# Side-chain changes in a minibinder against a bacterial (2Fe-2S) ferredoxin

The target is a bacterial (2Fe-2S) ferredoxin with the sequence: MKILVTDFDNVVHEVPAEADWPIMEAIRGAGLPIKAECGGCCLCATCHVYVDESWAGRVQAMEDEEEMMLGEAPEVRPGSRLSCQIRMTPELDGLMLSLAPVY

The starting minibinder has the sequence: GLSEKEIRRLVMKAFRLFERLHKKFMAMIRHLEREAATGSPRQAREDYAMIRHLRGIHARVLLRSIRELRKKSPKAARMFIRLVEENGLNN

Predicted complex (target, then binder):
């Protein structure tokens, strides 16, 4: 299974991801620049990504803790998510997202 | 604007959510403190830098929650602050 990650230079990377992996870990494992300072504990907003609009209805719903912490990220948009809070599933094979700014 | 019932509901939702986050922050800080106590001086410096960073995030989330509640109702913000203080959730 894989995800498609657009980096800050608008280059699309095909990133491998296994079932139940947090998307953040897949991105970090591919060597892409994601800070992920809290290690995926939802205590920071440095795993901020933009989920492509065509995929928004298929990712897991944002829980209130994620929403609260996401407010610590810059440039929040409707597709903003904390990638540590999205787990890879077969239904997300081909998920499109881009890296988003962090502090 | 908001009714007393609406204010109370808003405050309790914000408080419960912040309480859950506070517990996660403190658990991570305690873990880092334990690691610092048994590690090398370099490990301890890294752990205390992370602790400071986490306390900064915790403080910012609290302040933003207060600001957002105040926009809706100054009374809600005051009630939230009192609950946070009474429960020791402000570092």
């Amino acid at each position: 299974m894989k995800i498609l990650v657009t980096d800050f230079d608008n280059v699309v990377h095909e990133v491998p991801a296994e079932a139940d992996w947090p998307i953040m870990e897949a991105i970090r494992g591919a060597g892409l620049p994601i800070k992920a300072e809290c290690g995926g504990c939802c205590l920071c907003a440095t795993c901020h990504v933009y989920v492509d609009e065509s995929w928004a209805g298929r990712v897991q719903a944002m829980e209130d803790e994620e929403e609260m912490m996401l407010g610590e990220a810059p440039e929040v948009r409707p597709g903003s998510r904390l990638s540590c809070q999205i787990r890879m599933t077969p239904e997300l094979d081909g998920l499109m997202l881009s890296l988003a700014p962090v502090y | 604007g908001l009714s007393e019932k609406e204010i109370r509901r808003l405050v309790m939702k914000a408080f419960r959510l912040f309480e859950r986050l506070h517990k996660k922050f403190m658990a991570m800080i305690r873990h880092l403190e334990r690691e610092a106590a048994t590690g090398s001086p370099r490990q301890a410096r890294e752990d205390y830098a992370m602790i400071r960073h986490l306390r900064g995030i915790h403080a910012r989330v609290l302040l933003r929650s207060i600001r957002e509640l105040r926009k809706k109702s100054p009374k809600a913000a005051r009630m939230f602050i009192r609950l946070v203080e009474e429960n020791g959730l402000n570092n």

However plausible they seem, the structures and binding effects described here are computed predictions, not measurements.

## Helix 2 and its surroundings

The first mutant carries Arg70→Ala in the binder's helix 2, where the arginine has no lasting contact with the target. Computed binding is essentially unchanged. Alanine makes no steady contact either, which suggests that the position lies outside the interface. The starting design remains the baseline, the design on which each mutant is built and against which it is compared.

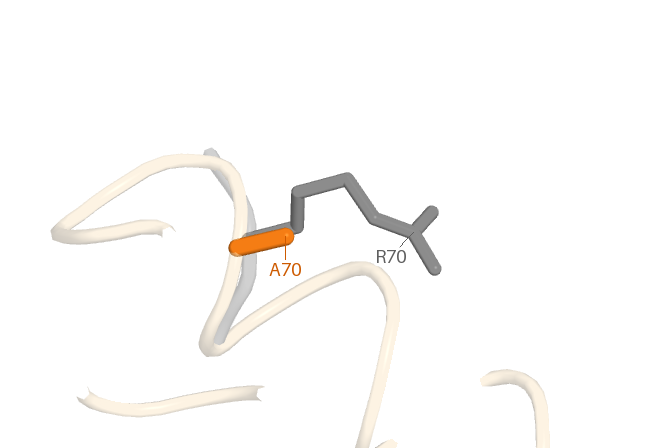
Arg70→Ala, with the old side chain in gray and the new in orange; target residues, blue in the close-ups, are here too distant to be drawn. The close-ups each come from a single predicted structure, whose polar contacts are dashed; a bond that most other predictions lack is treated as absent in the text.

Val61→Asn alters a helix 2 residue that rests against target Met68, Met69 and Glu72. The modelled interaction gets weaker. Asparagine retains only Met68, and as neighboring contacts shift, binder Arg64 loses its hydrogen bond to that methionine's backbone. A polar amide is probably a poor partner for two nonpolar methionines.

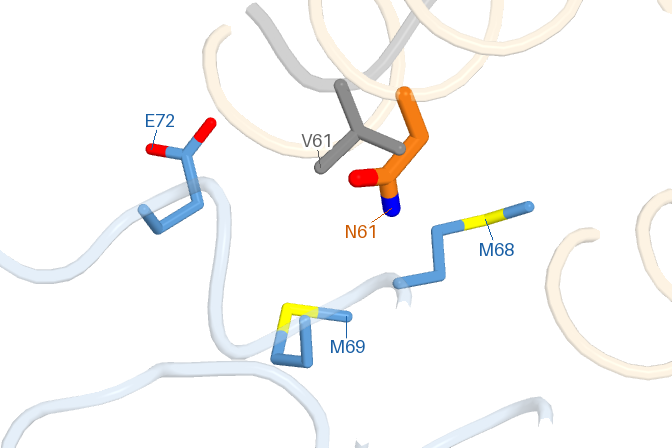
Val61→Asn beside target Met68, Met69 and Glu72.

Earlier in the same helix, Met50→Glu replaces a side chain that only grazes target Glu37. This mutant ranks lower. The new carboxylate lies near that of Glu37, so repulsion is a likely cause, although the salt bridge from binder Arg20 to target Glu65 also disappears.

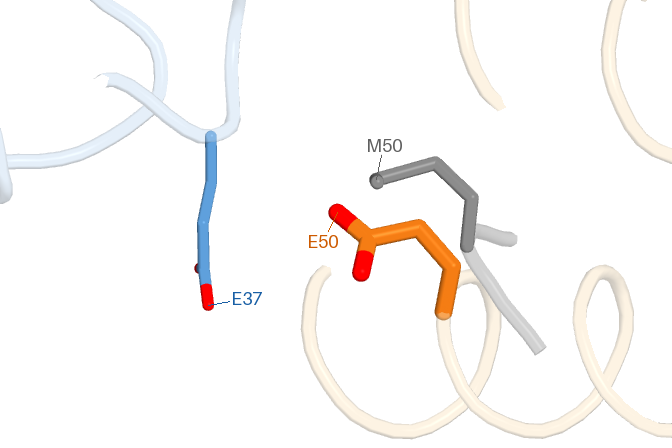
Met50→Glu beside target Glu37.

## The target's Leu43 loop and acidic helix

Lys13→Asn and Lys24→Asn are made together in helix 1. Lys13 only brushes target Asp64, whereas Lys24 lies against target Leu43 and forms a salt bridge with Glu65. The predicted loss is large, and the binder can no longer be placed reliably on the target. Its fuller contacts make Lys24 the likelier source, but this mutant cannot separate the two changes.

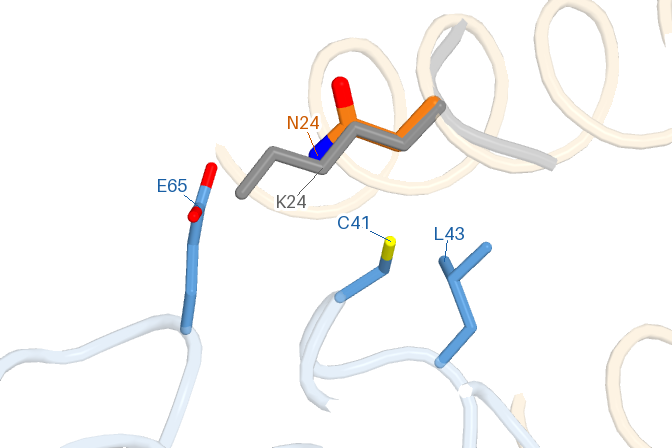
Lys24→Asn, superimposed on the earlier design's pose, with target Cys41, Leu43 and Glu65.

Another pair, Leu54→Phe and Arg64→Gln, falls in helix 2. Leu54 scarcely reaches target Leu43, while Arg64 hydrogen-bonds to the backbone of target Met68, lies against Gly71 and pairs with Glu72. Computed binding goes down. Phe54 settles against target Cys38 and Leu43, but Gln64 only skims Met68 and Glu72. The added packing may fail to repay the arginine's lost interactions, though neither change is tested alone.

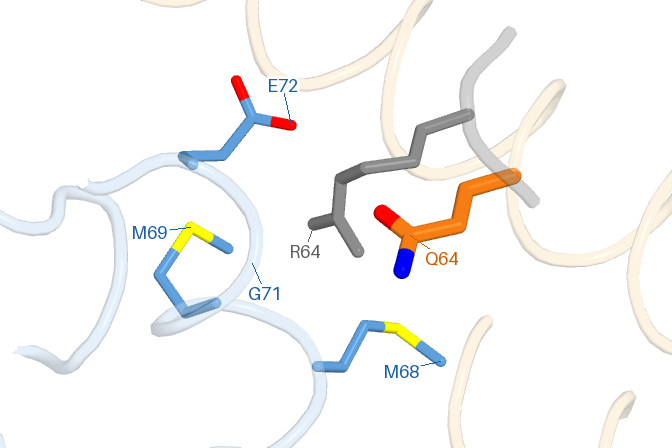
Arg64→Gln among target Met68, Met69, Gly71 and Glu72.

Lys24→Tyr puts an aromatic ring in place of the lysine that spans target Leu43 and Glu65. The mutant ranks far lower, and no dependable bound arrangement emerges. Tyrosine cannot form the salt bridge, and its rigid ring may fit badly where a flexible chain lay.

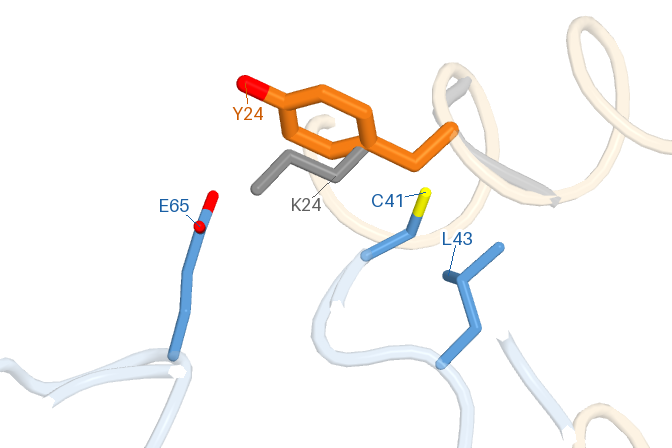
Lys24→Tyr, overlaid on the earlier design's pose, with target Cys41, Leu43 and Glu65.

Glu68→Arg reverses the charge of a helix 2 residue that has no stable partner on the target. The result is a large predicted gain. Binder Arg68 forms a salt bridge with target Glu67 and leans on target Met68. Elsewhere, binder Phe25 meets target Met69, and binder Ile57 and Arg60 take over from Val61 in packing against target Glu72. A long, positive side chain appears to suit a helix that mixes acids with methionines. This mutant becomes the baseline.

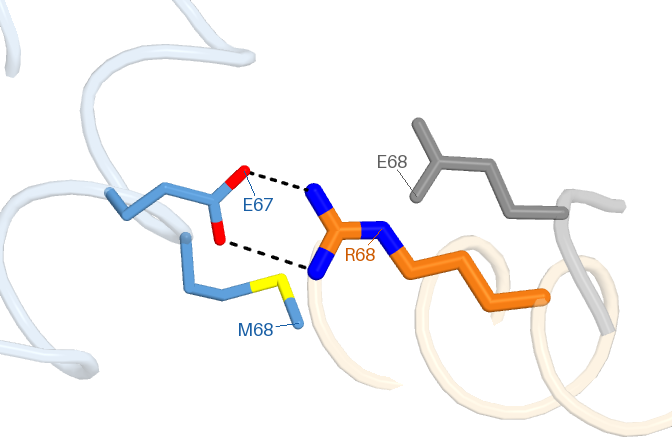
Glu68→Arg beside target Glu67 and Met68.

On this background, Arg64→Phe replaces the arginine that engages target Met68, Gly71 and Glu72. The modelled interaction gets much weaker, leaving the binder's placement uncertain. Phenylalanine can supply neither the backbone hydrogen bond nor the salt bridge. Together with the glutamine-containing mutant, this suggests that the site depends on arginine's charged head.

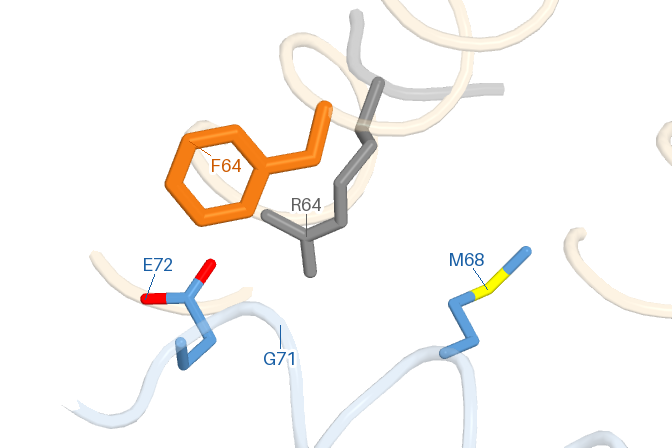
Arg64→Phe with target Met68, Gly71 and Glu72.

Lys24→Val shortens the helix 1 side chain that touches target Leu43 and pairs with Glu65. A predicted loss follows. Valine keeps the Leu43 contact but gives up the salt bridge, so nonpolar packing seems to be only part of the lysine's contribution. Asparagine and tyrosine likewise lack its charge.

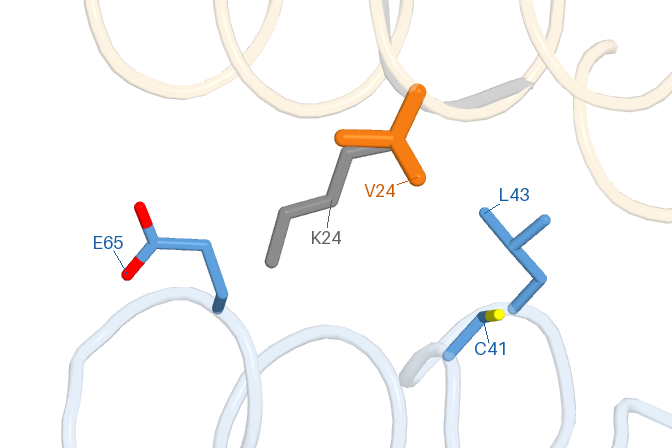
Lys24→Val with target Cys41, Leu43 and Glu65.

With Arg68→Trp, the binder exchanges its partner for target Glu67 and Met68 for a large aromatic residue. Computed binding drops. Tryptophan holds on to neither residue, implying that bulk cannot stand in for a flexible, charged chain.

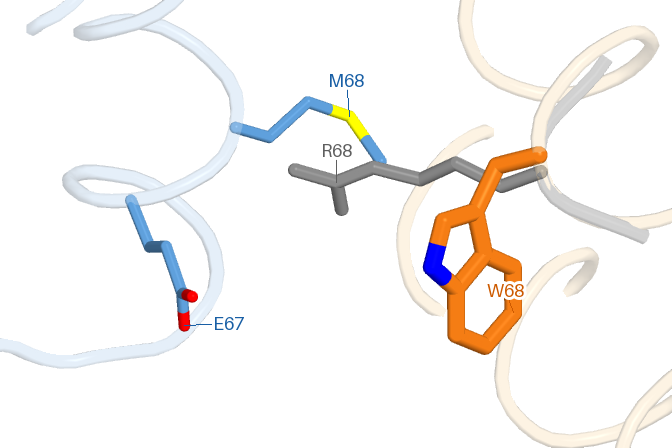
Arg68→Trp with target Glu67 and Met68.

Arg20→Glu inverts a helix 1 charge that forms a salt bridge with target Glu65. The mutant ranks below the baseline. Two carboxylates now sit close together, presumably turning an attraction into a repulsion, and binder Leu21 loses its packing against target Met69.

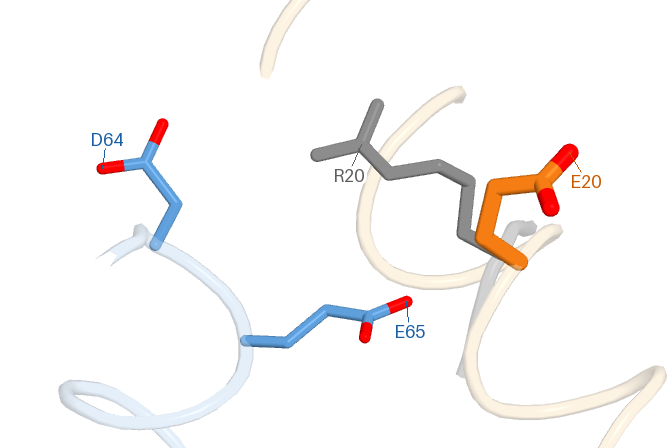
Arg20→Glu near target Asp64 and Glu65.

One helical turn away, Leu17→Arg alters a residue nestled against target Asp64, Glu65 and Met68. Computed binding goes down sharply. Arginine still touches Asp64 and Met68 and even adds a salt bridge to target Glu67, losing only the packing against Glu65. These contacts do not readily explain so large a loss, though leucine's compact, nonpolar shape may matter more than an extra charge pair.

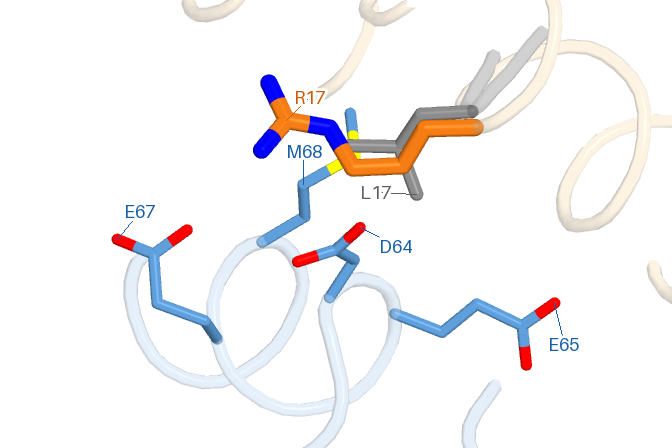
Leu17→Arg among target Asp64, Glu65, Glu67 and Met68.

Leu17→Tyr instead offers a ring to the same three target residues that surround the leucine. This too brings a large predicted loss, and the complex has no well-defined geometry. The site may be too tight for a side chain larger than leucine.

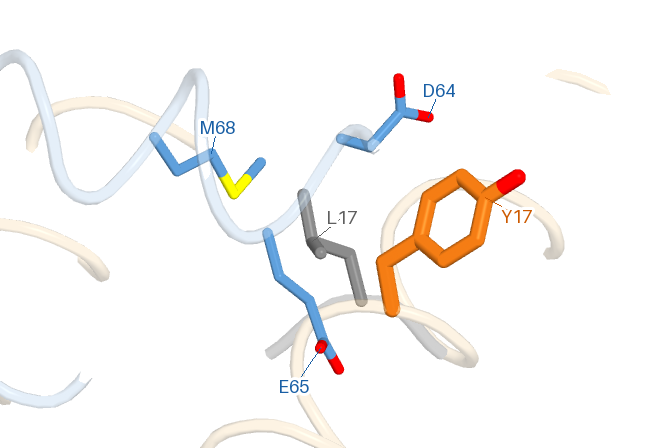
Leu17→Tyr with target Asp64, Glu65 and Met68.

## Around target Glu72, Glu37 and Met68

Pro41→Gly and Gly56→Ala come together in helix 2, at positions that make no persistent contact with the target. The modelled interaction gets stronger. Neither new residue engages the target, so contacts do not account for the gain. Alanine generally favors a helix more than glycine does, and removing proline frees the backbone, but the effect cannot be assigned to either change. Both join Arg68 in the baseline.

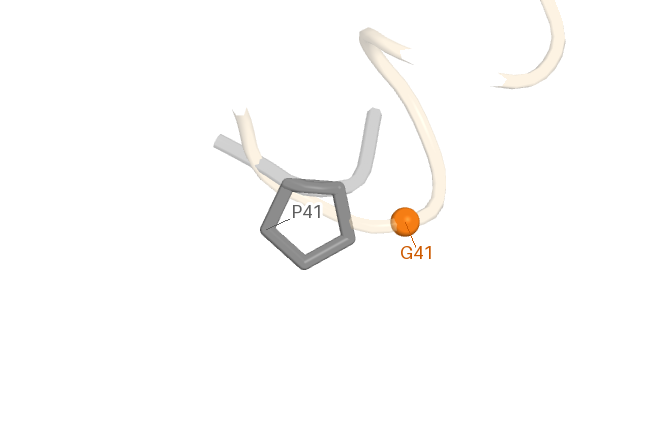
Pro41→Gly, with no target residue near enough to be drawn.

Arg60→Phe replaces a helix 2 arginine that both lies along target Glu72 and pairs with its charge. The mutant ranks much lower. The ring hardly reaches Glu72, and although binder Val61 regains contact with that glutamate, binder Ile57 loses it and Arg68 slips off target Met68. The salt bridge plausibly helps to hold this stretch of helix in position.

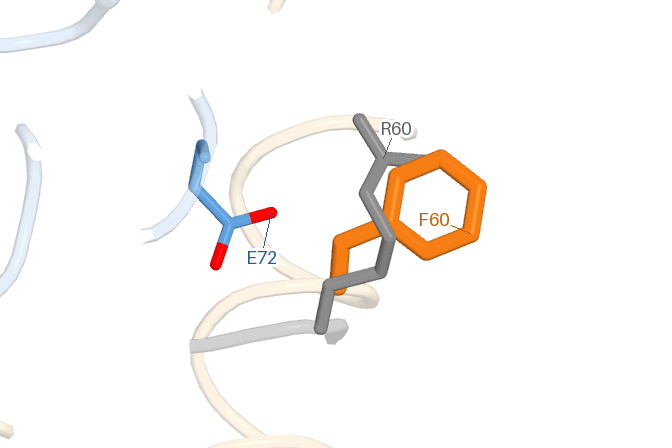
Arg60→Phe beside target Glu72.

Arg68→Gly removes the side chain that reaches target Glu67 and Met68. The modelled interaction weakens. Like glutamate and tryptophan here, glycine finds no steady partner, which supports the view that arginine's own contacts underlie its advantage.

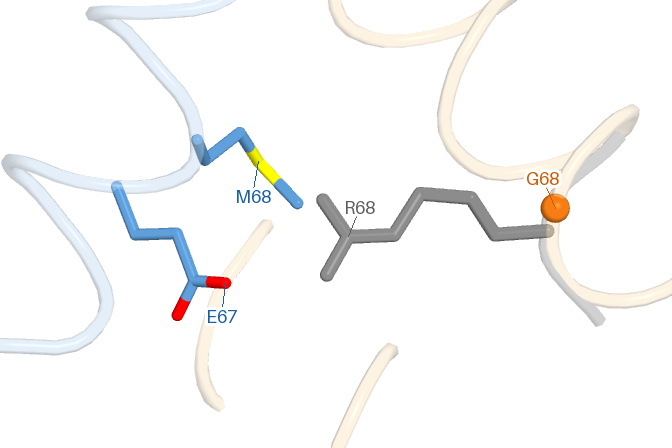
Arg68→Gly with target Glu67 and Met68.

His53→Lys changes a helix 2 residue that hydrogen-bonds to Glu37 in a target loop. Computed binding goes up. Lysine forms a salt bridge with the same glutamate, and its full positive charge probably complements the acid better than a largely neutral histidine does. The change is carried into the baseline.

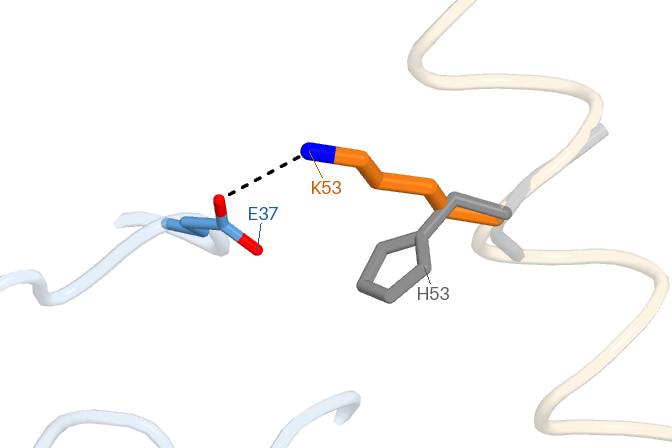
His53→Lys beside target Glu37.

At the adjacent position, Leu54→Asp replaces a leucine in marginal contact with target Leu43. The outcome is a predicted loss. Aspartate makes no lasting contact, and so small a difference explains little, but a negative charge may be unwelcome near a nonpolar residue on an acidic surface.

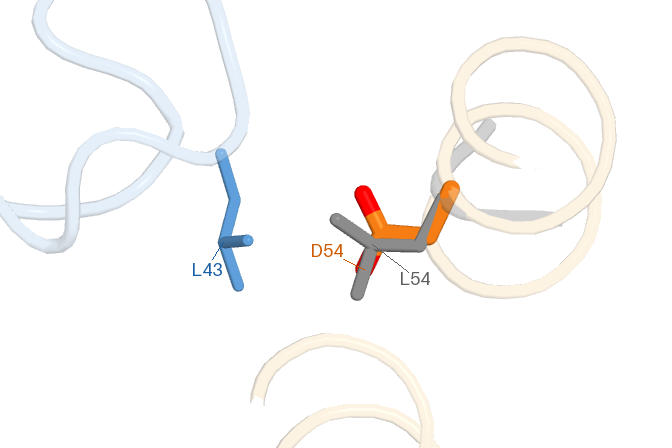
Leu54→Asp near target Leu43.

In helix 1, Leu17→Phe substitutes a nonpolar ring for the leucine that sits against target Asp64, Glu65 and Met68. The mutant ranks far below the baseline and cannot be positioned with confidence. Since arginine, tyrosine and phenylalanine all bring large predicted losses, the requirement seems to be leucine's size and shape, beyond hydrophobicity alone.

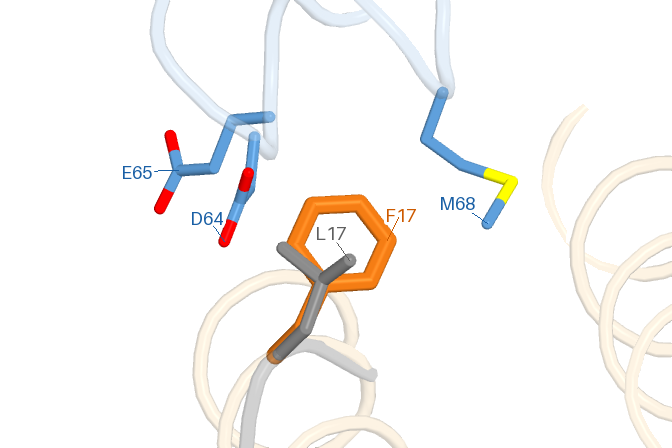
Leu17→Phe, placed on the earlier design's pose, with target Asp64, Glu65 and Met68.

## The interface as a whole

The best design combines Pro41→Gly, His53→Lys, Gly56→Ala and Glu68→Arg. It ranks far higher than the starting design, and its interface is predicted with confidence.

Its sequence is: GLSEKEIRRLVMKAFRLFERLHKKFMAMIRHLEREAATGSGRQAREDYAMIRKLRAIHARVLLRSIRRLRKKSPKAARMFIRLVEENGLNN

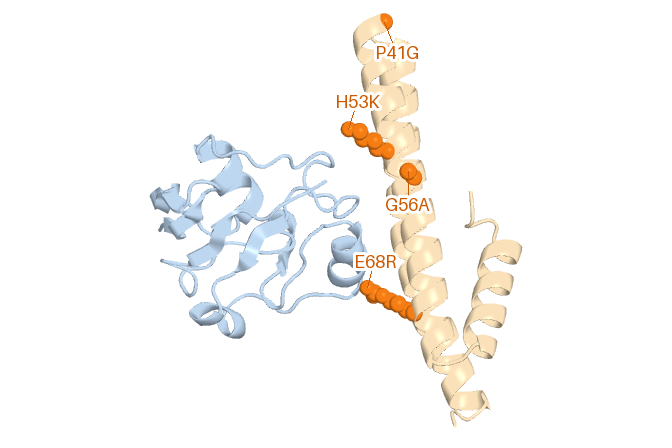
The final complex, with the target in pale blue, the binder in pale orange and the side chains that differ from the start as orange spheres.

The predictions favor a binder that sets positive charges around a closely fitted nonpolar center. Binder Arg20 and Lys24 pair with target Glu65, Arg60 and Arg64 with target Glu72, Arg68 with target Glu67, and Lys53 with target Glu37. Long basic side chains seem especially suitable because several also pack against the target, and Arg64 bonds to its backbone.

In the center, binder Leu17, Leu21 and Val61 cover target Met68, the latter two also reaching Met69. Binder Phe25 and Met28 meet target Leu43, and Ile57 meets target Cys44 and Glu72. Of these positions only 17 and 61 are varied, and both favor their original aliphatic residue. Away from the contacts, Gly41 and Ala56 are favored as a pair.

The predictions argue against larger side chains at binder position 17, a polar amide at 61, acids at 20, 50, 54 or 68, and uncharged replacements, aromatic rings included, for the basic residues at 24, 60, 64 and 68.